Mutating a minibinder against a bacterial DNA polymerase

The target is a bacterial DNA polymerase, or possibly one domain of it: MDKFIEEHREIIKRLATLRGATRVRLFGSLARDEGGPKSDIDFLVDLEEGRSALALGGLLKDLEECLGRRVDVVTPMALHPRIREDVLKQAVDL

The starting minibinder is: MIVVKEEEYKGFKILFIKDEDNGVYYYKIEKDGKIKMPPSAFSKRLDFLRKWGILVIDYIENN

Co-folded model of the target and the binder:
């Protein structure tokens, strides 16, 4: 796992939990150990049942403010099943 | 809810929406005047969201 992510692992999970997340995973270049210090951080976030996916807008803002890096957030719960499979194949749990 | 951009792909509309409270974007997919999916991706980059919208539409069309 990327060293920057390891150093911030607990605060990332805490911020996500405050927004209703039940699971946080890394995907994209950082999950493949291909990222650098300027790479975007792509998070895959599961939300508690009944929580609107719109909560993820606030989570994205919280994460960017905390980490000082550009962040993207995706939730598998709203994805088409085939897309979900492809994303989950490469995702790494925090 | 502010739609900042619309794009067409294979008869679907990808609606790009700004969440002004948080300063981020998300998307919705519409066909024949009906919303087809809830939002699944959030980003400050519209090109990131377009890629996801296209991916979703392609899966719908192939299944």
């Amino acid at each position: 796992m990327d060293k920057f992510i390891e150093e911030h692992r607990e605060i990332i999970k805490r911020l996500a939990t405050l927004r209703g997340a039940t699971r946080v995973r890394l995907f994209g270049s950082l999950a493949r150990d291909e990222g650098g210090p300027k790479s975007d951080i792509d998070f895959l976030v599961d939300l508690e049942e009944g929580r609107s996916a719109l909560a993820l807008g606030g989570l994205l803002k919280d994460l960017e403010e905390c980490l000082g890096r550009r962040v993207d957030v995706v939730t598998p719960m709203a994805l088409h099943p085939r897309i979900r499979e492809d994303v989950l194949k490469q995702a790494v749990d925090l | 809810m502010i739609v900042v951009k619309e794009e067409e792909y294979k008869g679907f509309k990808i609606l790009f929406i700004k969440d002004e409270d948080n300063g981020v974007y998300y998307y919705k997919i519409e066909k024949d005047g009906k919303i087809k999916m809830p939002p699944s991706a959030f980003s400050k980059r519209l090109d990131f969201l377009r890629k996801w919208g296209i991916l979703v539409i392609d899966y719908i069309e192939n299944n």

Every structure and outcome here is a computed view of the interface, not a lab measurement.

1. The predicted outcome of Ala41→Met in the binder is a loss in target engagement. Ala41 sits on the binder strand that pairs with the target's backbone, and only grazes target Val73 and Val74. Methionine reaches target Val74 and Leu79, but binder Phe48 and Trp52 both lose Val74, and Trp52 also loses target Phe27. It probably competes for a hydrophobic patch that the binder's helix already covers. Ala41 stays.

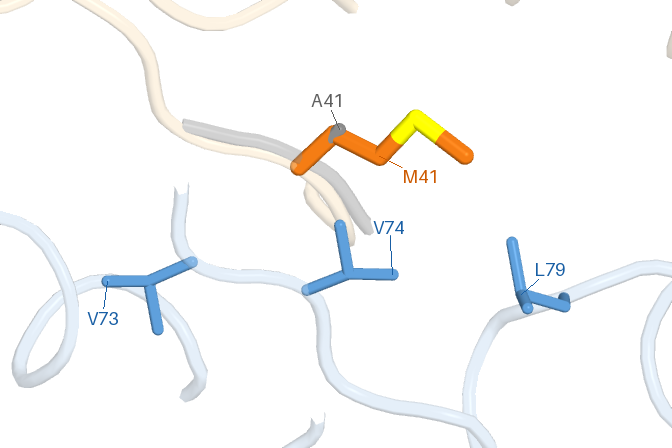
Ala41→Met, with the old side chain in gray, the new one in orange, and target Val73, Val74 and Leu79 in blue. Only one of the repeated predictions is pictured each time, with dashes for its possible hydrogen bonds; a bond that most other predictions lack is treated as absent in the text.

2. In silico, Val24→Met should lower affinity for the target. Either side chain at this strand position rests against Gly57 and Leu60 of a target helix, so the extra length finds nothing new. A compact, branched valine may suit both the strand and this close approach better than a flexible methionine. The mutation is dropped.

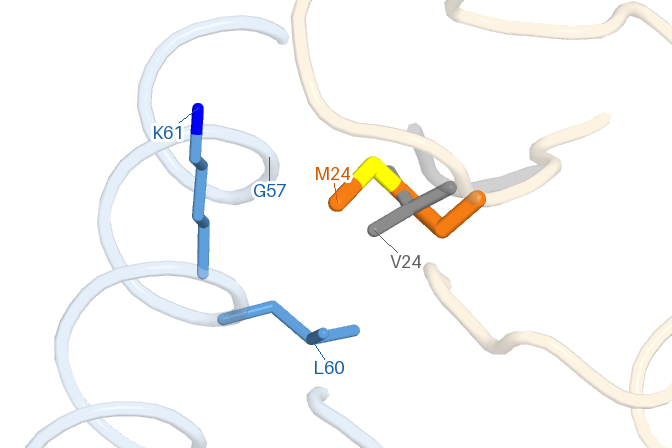
Val24→Met beside target Gly57, Leu60 and Lys61.

3. If the binder undergoes Leu55→Ser, Val56→Met and Tyr59→Trp, its complex with the target is predicted to form more readily. All three lie on the binder's helix and originally touch target Ile83, Val56 only faintly. Now Ser55 hydrogen-bonds to target His80, Met56 meets Ala78 and His80, and Trp59 covers His80, Pro81 and Arg82. Histidine offers both a flat ring and hydrogen-bonding nitrogens, which may explain why this mix suits it, though no single mutation can take the credit. This mutant becomes the best design so far.

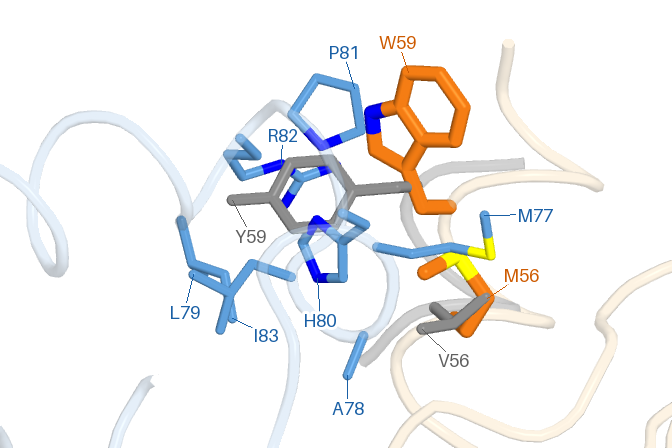
Tyr59→Trp and Val56→Met along the target stretch from Met77 to Ile83.

4. Given Tyr26→Phe and Met37→Gln, predicted binding rises. Both are strand positions. Residue 26 sheds its hydroxyl and keeps its contact with target Leu54, a natural partner for a nonpolar ring. Residue 37 trades packing against target Met77 for a hydrogen bond to that residue's backbone, something an amide is well equipped to make. Either change or both could be responsible, and both are carried forward.

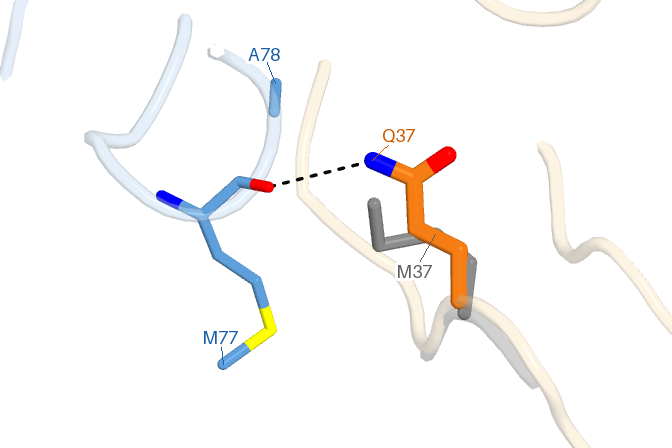
Met37→Gln next to target Met77 and Ala78.

5. Swapped into the best design so far, Gln37→Phe impairs modelled binding. The ring lies against target Met77 but cannot replace the hydrogen bond to its backbone, and binder Phe48 loses touch with target Val74. Since this is a lone mutation, it suggests that the polar contact is worth more here than hydrophobic bulk. Gln37 stays.

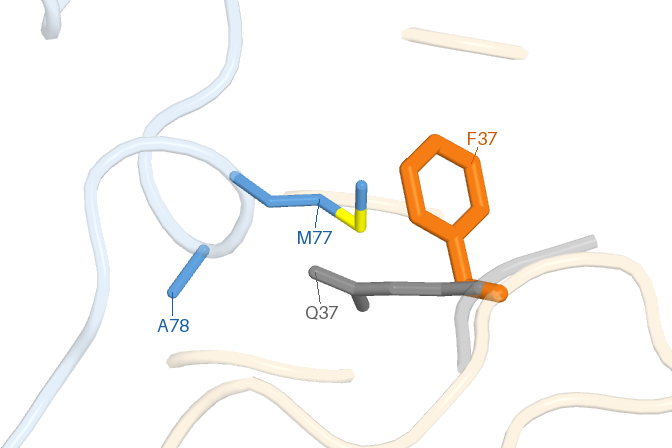
Gln37→Phe next to target Met77 and Ala78.

6. For Val3→Leu, the computed outcome is essentially no change in target engagement. Neither side chain, on the binder's first strand, makes a lasting contact with the target. Nearby binder Met1 picks up target Leu54, to no evident benefit, and Val3 is retained.

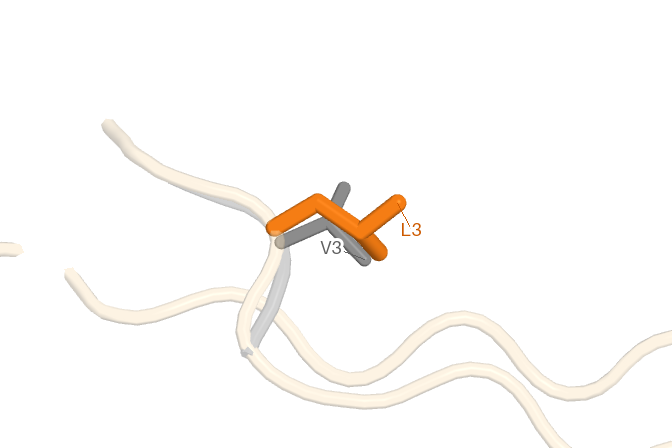
Val3→Leu, with no target residue close enough to draw.

7. Asn22→Gln with Trp59→Thr should, in silico, lower affinity sharply. In its loop, Gln22 touches the same target residues as Asn22, namely Gly57, Gly58 and Lys61. The visible change is on the helix: where tryptophan covers target His80 and Pro81, threonine hardly reaches His80, and binder Ser55 loses its hydrogen bond to that histidine. Removing the large ring is the likelier cause, although it is not tested alone. Neither mutation is kept.

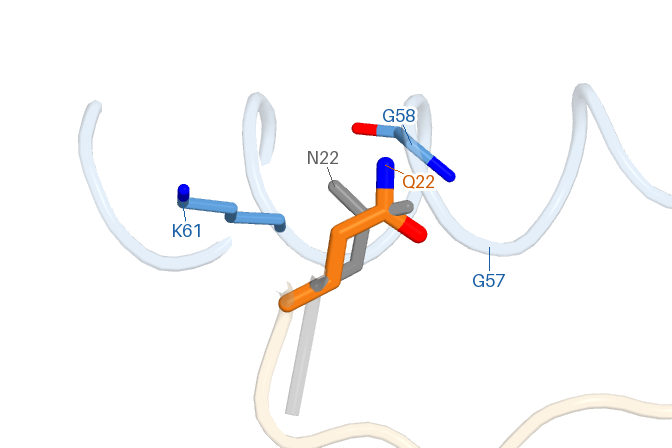
Asn22→Gln beside target Gly57, Gly58 and Lys61.

8. With Gln37→Trp, Ala41→Pro and Arg45→Phe, the complex is expected to form far less readily. Trp37 gives up the hydrogen bond to target Met77. In the loop, Phe45 leans on target Arg70 but cannot make arginine's salt bridges to target Asp40 and Asp72. Pro41 touches the target as lightly as alanine does, yet neighbouring binder Ser40 loses its hydrogen bonds to target Thr75, perhaps because proline constrains the backbone. Any of these polar losses could matter, and the mutant is discarded.

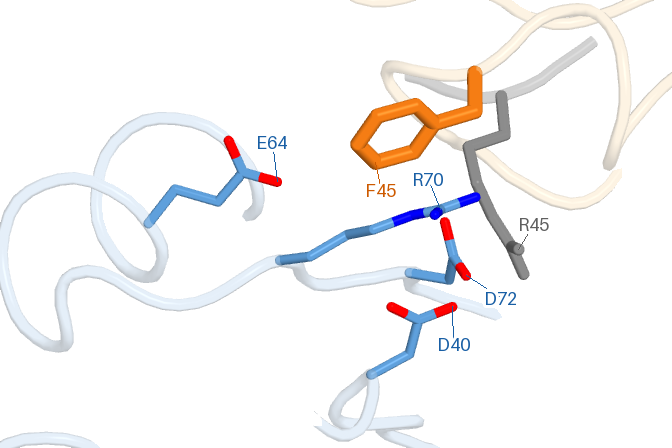
Arg45→Phe among target Asp40, Glu64, Arg70 and Asp72.

9. Predicted binding, given Ala41→Tyr, stays about level. Tyrosine hydrogen-bonds to target Asp72 and lies against Asp72, Val74 and Ala78, while binder Phe48 loses Asp72 and Val74. It looks as though one ring simply takes over from another. Unlike methionine at this position, tyrosine leaves binder Trp52 its contacts, which may be why it is tolerated. Ala41 stays.

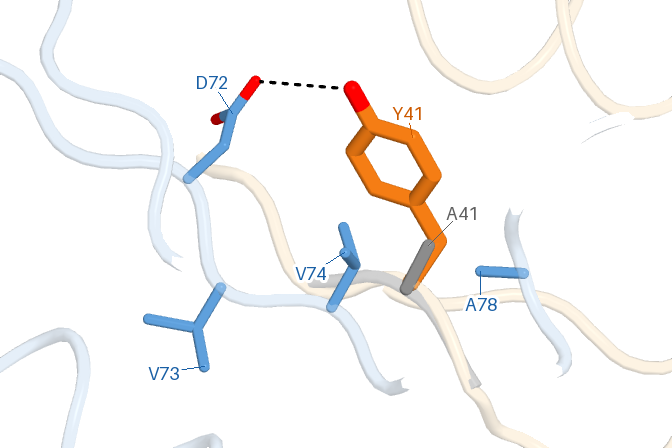
Ala41→Tyr with target Asp72, Val73, Val74 and Ala78.

10. Introduced into the best design so far, Asp21→Glu does not appreciably alter modelled binding. This loop residue only brushes target Lys61. A longer acid could in principle form a salt bridge with the lysine, but glutamate remains just as peripheral, so Asp21 is retained.

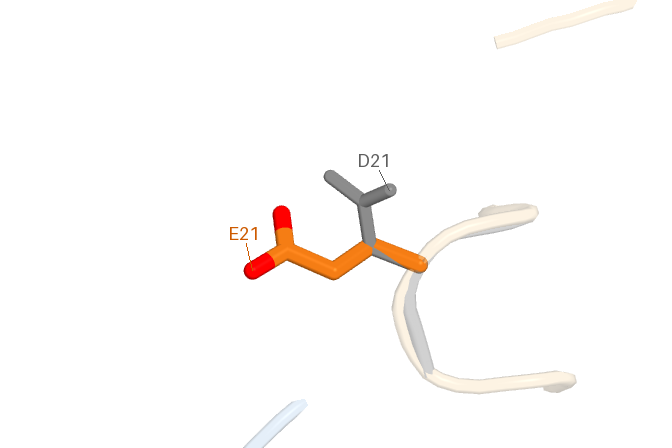
Asp21→Glu, with no target residue near enough to be shown.

11. The predicted outcome of Phe42→Ile with Phe48→Ala is a large loss in engagement. From its strand, Phe42 spreads over Ala53, Leu54, Leu56 and Gly57 of the target helix. Isoleucine keeps the backbone hydrogen bond to target Val73, but its side chain meets Leu56, Leu60 and Val73 instead. On the binder's helix, Ala48 is too short to cover target Asp72 and Val74 as phenylalanine does. Losing either ring could explain the drop, and both phenylalanines stay.

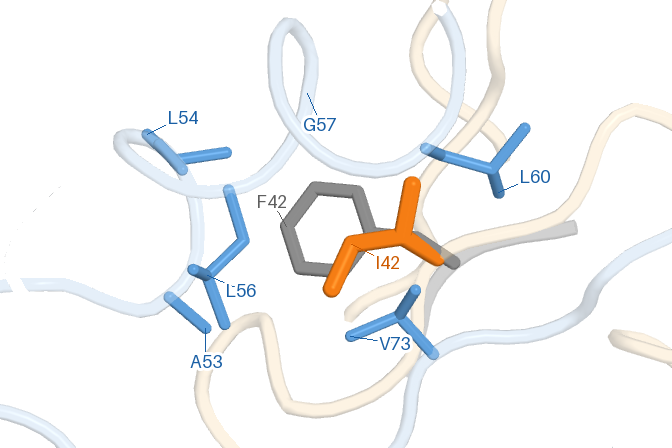
Phe42→Ile among target Ala53, Leu54, Leu56, Gly57, Leu60 and Val73.

12. By computation, Phe42→Tyr with Trp52→Asn should greatly lower affinity. Tyr42 keeps most of the original contacts and adds a hydrogen bond to the backbone of target Ala53. Asn52 bonds to the backbone of target Ala78, but abandons tryptophan's packing against Phe27, Val74, Ala78 and Leu79. The link from binder Ser55 to target His80 also goes. Uncovering the hydrophobic patch plausibly outweighs the new bonds, though Tyr42 may carry its own cost. Both mutations are dropped.

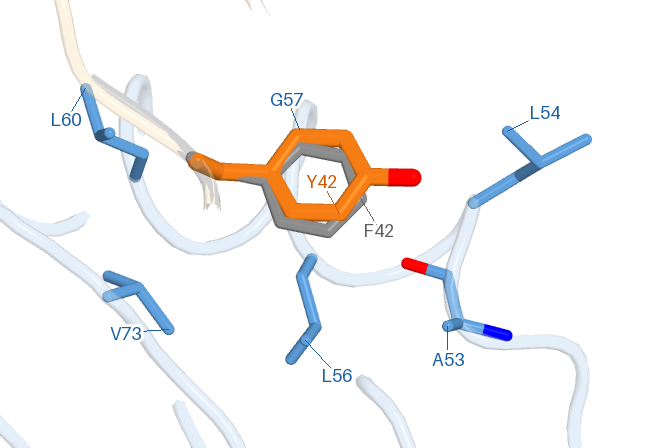
Phe42→Tyr among target Ala53, Leu54, Leu56, Gly57, Leu60 and Val73.

13. If the binder takes Gln37→Thr, Ser40→Gly and Met56→Phe, the complex is predicted to form much less readily. The shorter Thr37 no longer reaches target Met77. Gly40 preserves the loop's backbone pairing with target Thr75 but loses serine's contacts with Met77 and Ala78. Phe56 adds target Ala78 and Leu79 to its His80 contact, while binder Trp52 loses Ala78 and binder Phe48 loses Val74. Lost contacts, a looser loop and crowding are all candidate causes. None of these mutations is kept.

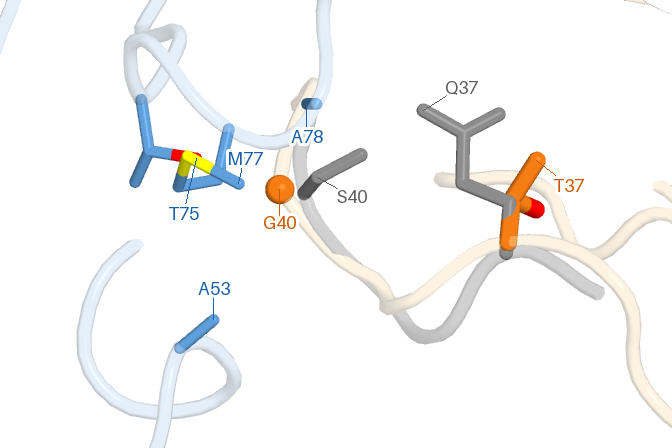
Ser40→Gly and Gln37→Thr near target Ala53, Thr75, Met77 and Ala78.

14. Given Asp21→Gln, Pro39→Met and Trp59→Met, predicted binding drops steeply. In the loops, Gln21 loses a marginal contact with target Lys61, and Met39 touches target Ala53 as well as Leu54 but lacks proline's rigidity. Met59 keeps target His80 and exchanges Pro81 for Ile83. As with Thr59, binder Ser55 stops hydrogen-bonding to His80, which hints that the tryptophan helps hold that arrangement together. The three effects cannot be separated, and the mutant is set aside.

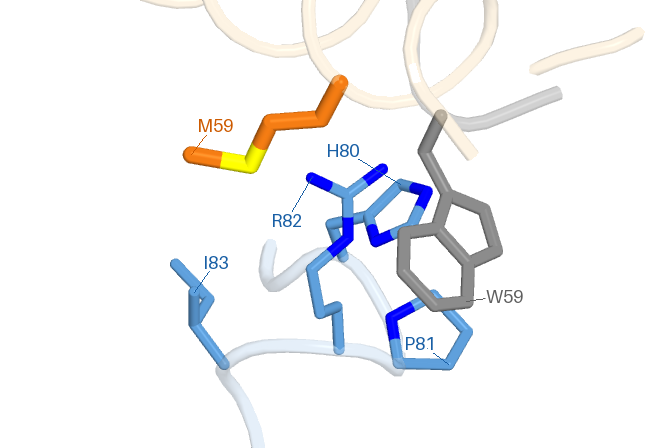
Trp59→Met beside target His80, Pro81, Arg82 and Ile83.

15. Swapped into the best design so far, Trp52→Phe boosts modelled binding. From the binder's helix, phenylalanine contacts the same target residues as tryptophan: Phe27, Val74, Ala78 and Leu79. The contacts therefore do not explain the gain, although a smaller, wholly nonpolar ring may fit this patch more comfortably. Phe52 is carried forward.

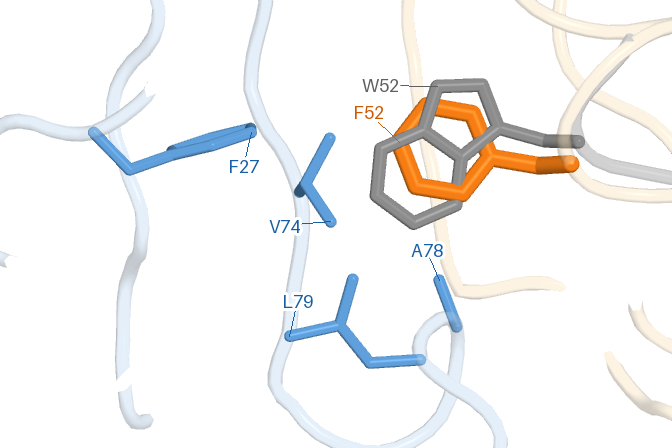
Trp52→Phe against target Phe27, Val74, Ala78 and Leu79.

16. For Phe26→Tyr with Met56→Val, the computed outcome is a large loss in engagement. Both mutations restore starting residues. Tyr26 still lies against target Leu54, whereas Val56 only skims target Ala78 and His80 in place of methionine's firmer contact with His80. At least one of the two earlier mutations thus matters in this background, and the contacts point toward Met56 without proving it. Phe26 and Met56 stay.

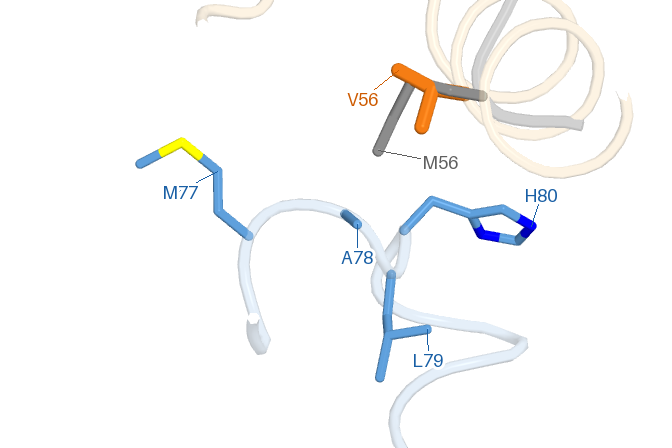
Met56→Val near target Met77, Ala78, Leu79 and His80.

17. In silico, Glu61→Asp should leave affinity about where it is. This helix position has no stable contact with the target in either form, and the charge is conserved. Binder Lys44 gains a contact with target Leu60 without apparent effect. Glu61 is retained.

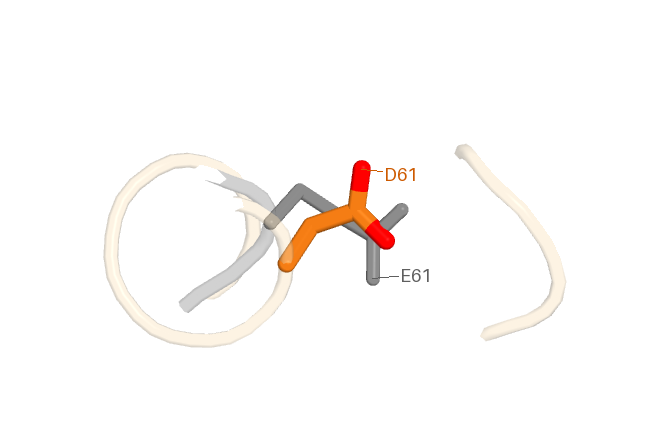
Glu61→Asp, with no target residue close enough to appear.

The best design overall is mutant 15, which is predicted to bind far better than the starting design. It carries Tyr26→Phe, Met37→Gln, Trp52→Phe, Leu55→Ser, Val56→Met and Tyr59→Trp, and its interface is modelled with confidence.

Its sequence is: MIVVKEEEYKGFKILFIKDEDNGVYFYKIEKDGKIKQPPSAFSKRLDFLRKFGISMIDWIENN

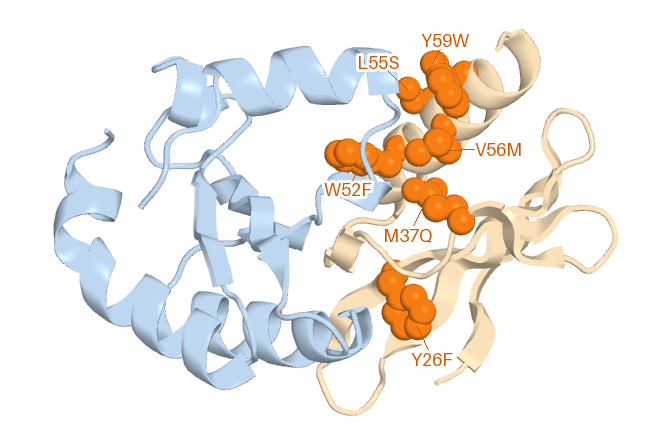
The whole final complex, with the target in pale blue, the binder in pale orange and the side chains that differ from the start as orange spheres.

Against this target, the predictions favor backbone pairing flanked by aromatic rings. Binder Ser40 and Phe42 pair with the backbone of target Thr75 and Val73. On one side, binder Phe42, Phe26, Asn22 and a compact Val24 cover the target helix from Ala53 to Lys61. On the other, binder Phe48 and Phe52 cover the patch around target Val74. Phenylalanine in place of tryptophan at 52 is the only gain traced to a single mutation.

Around target His80, the favored binder combination is a small hydrogen-bonding residue at 55, a long hydrophobic one at 56 and a broad ring at 59. The predictions also favor glutamine at 37, where it reaches the backbone of target Met77. The best design keeps its starting polar pairs too, with binder Ser43, Lys44 and Arg45 meeting target Asp72, Glu64 and Asp40 respectively, though none is tested alone.

The clearest things to avoid are methionine at binder positions 24 or 41 and phenylalanine at 37. On the less direct evidence of combined mutants, the predictions also disfavor removing the rings at 42, 48, 52 or 59, shortening 56, or losing the charge at 45. Conservative swaps at 3, 21 and 61 make little predicted difference, and a new contact appears to offer little when it displaces one the binder already makes.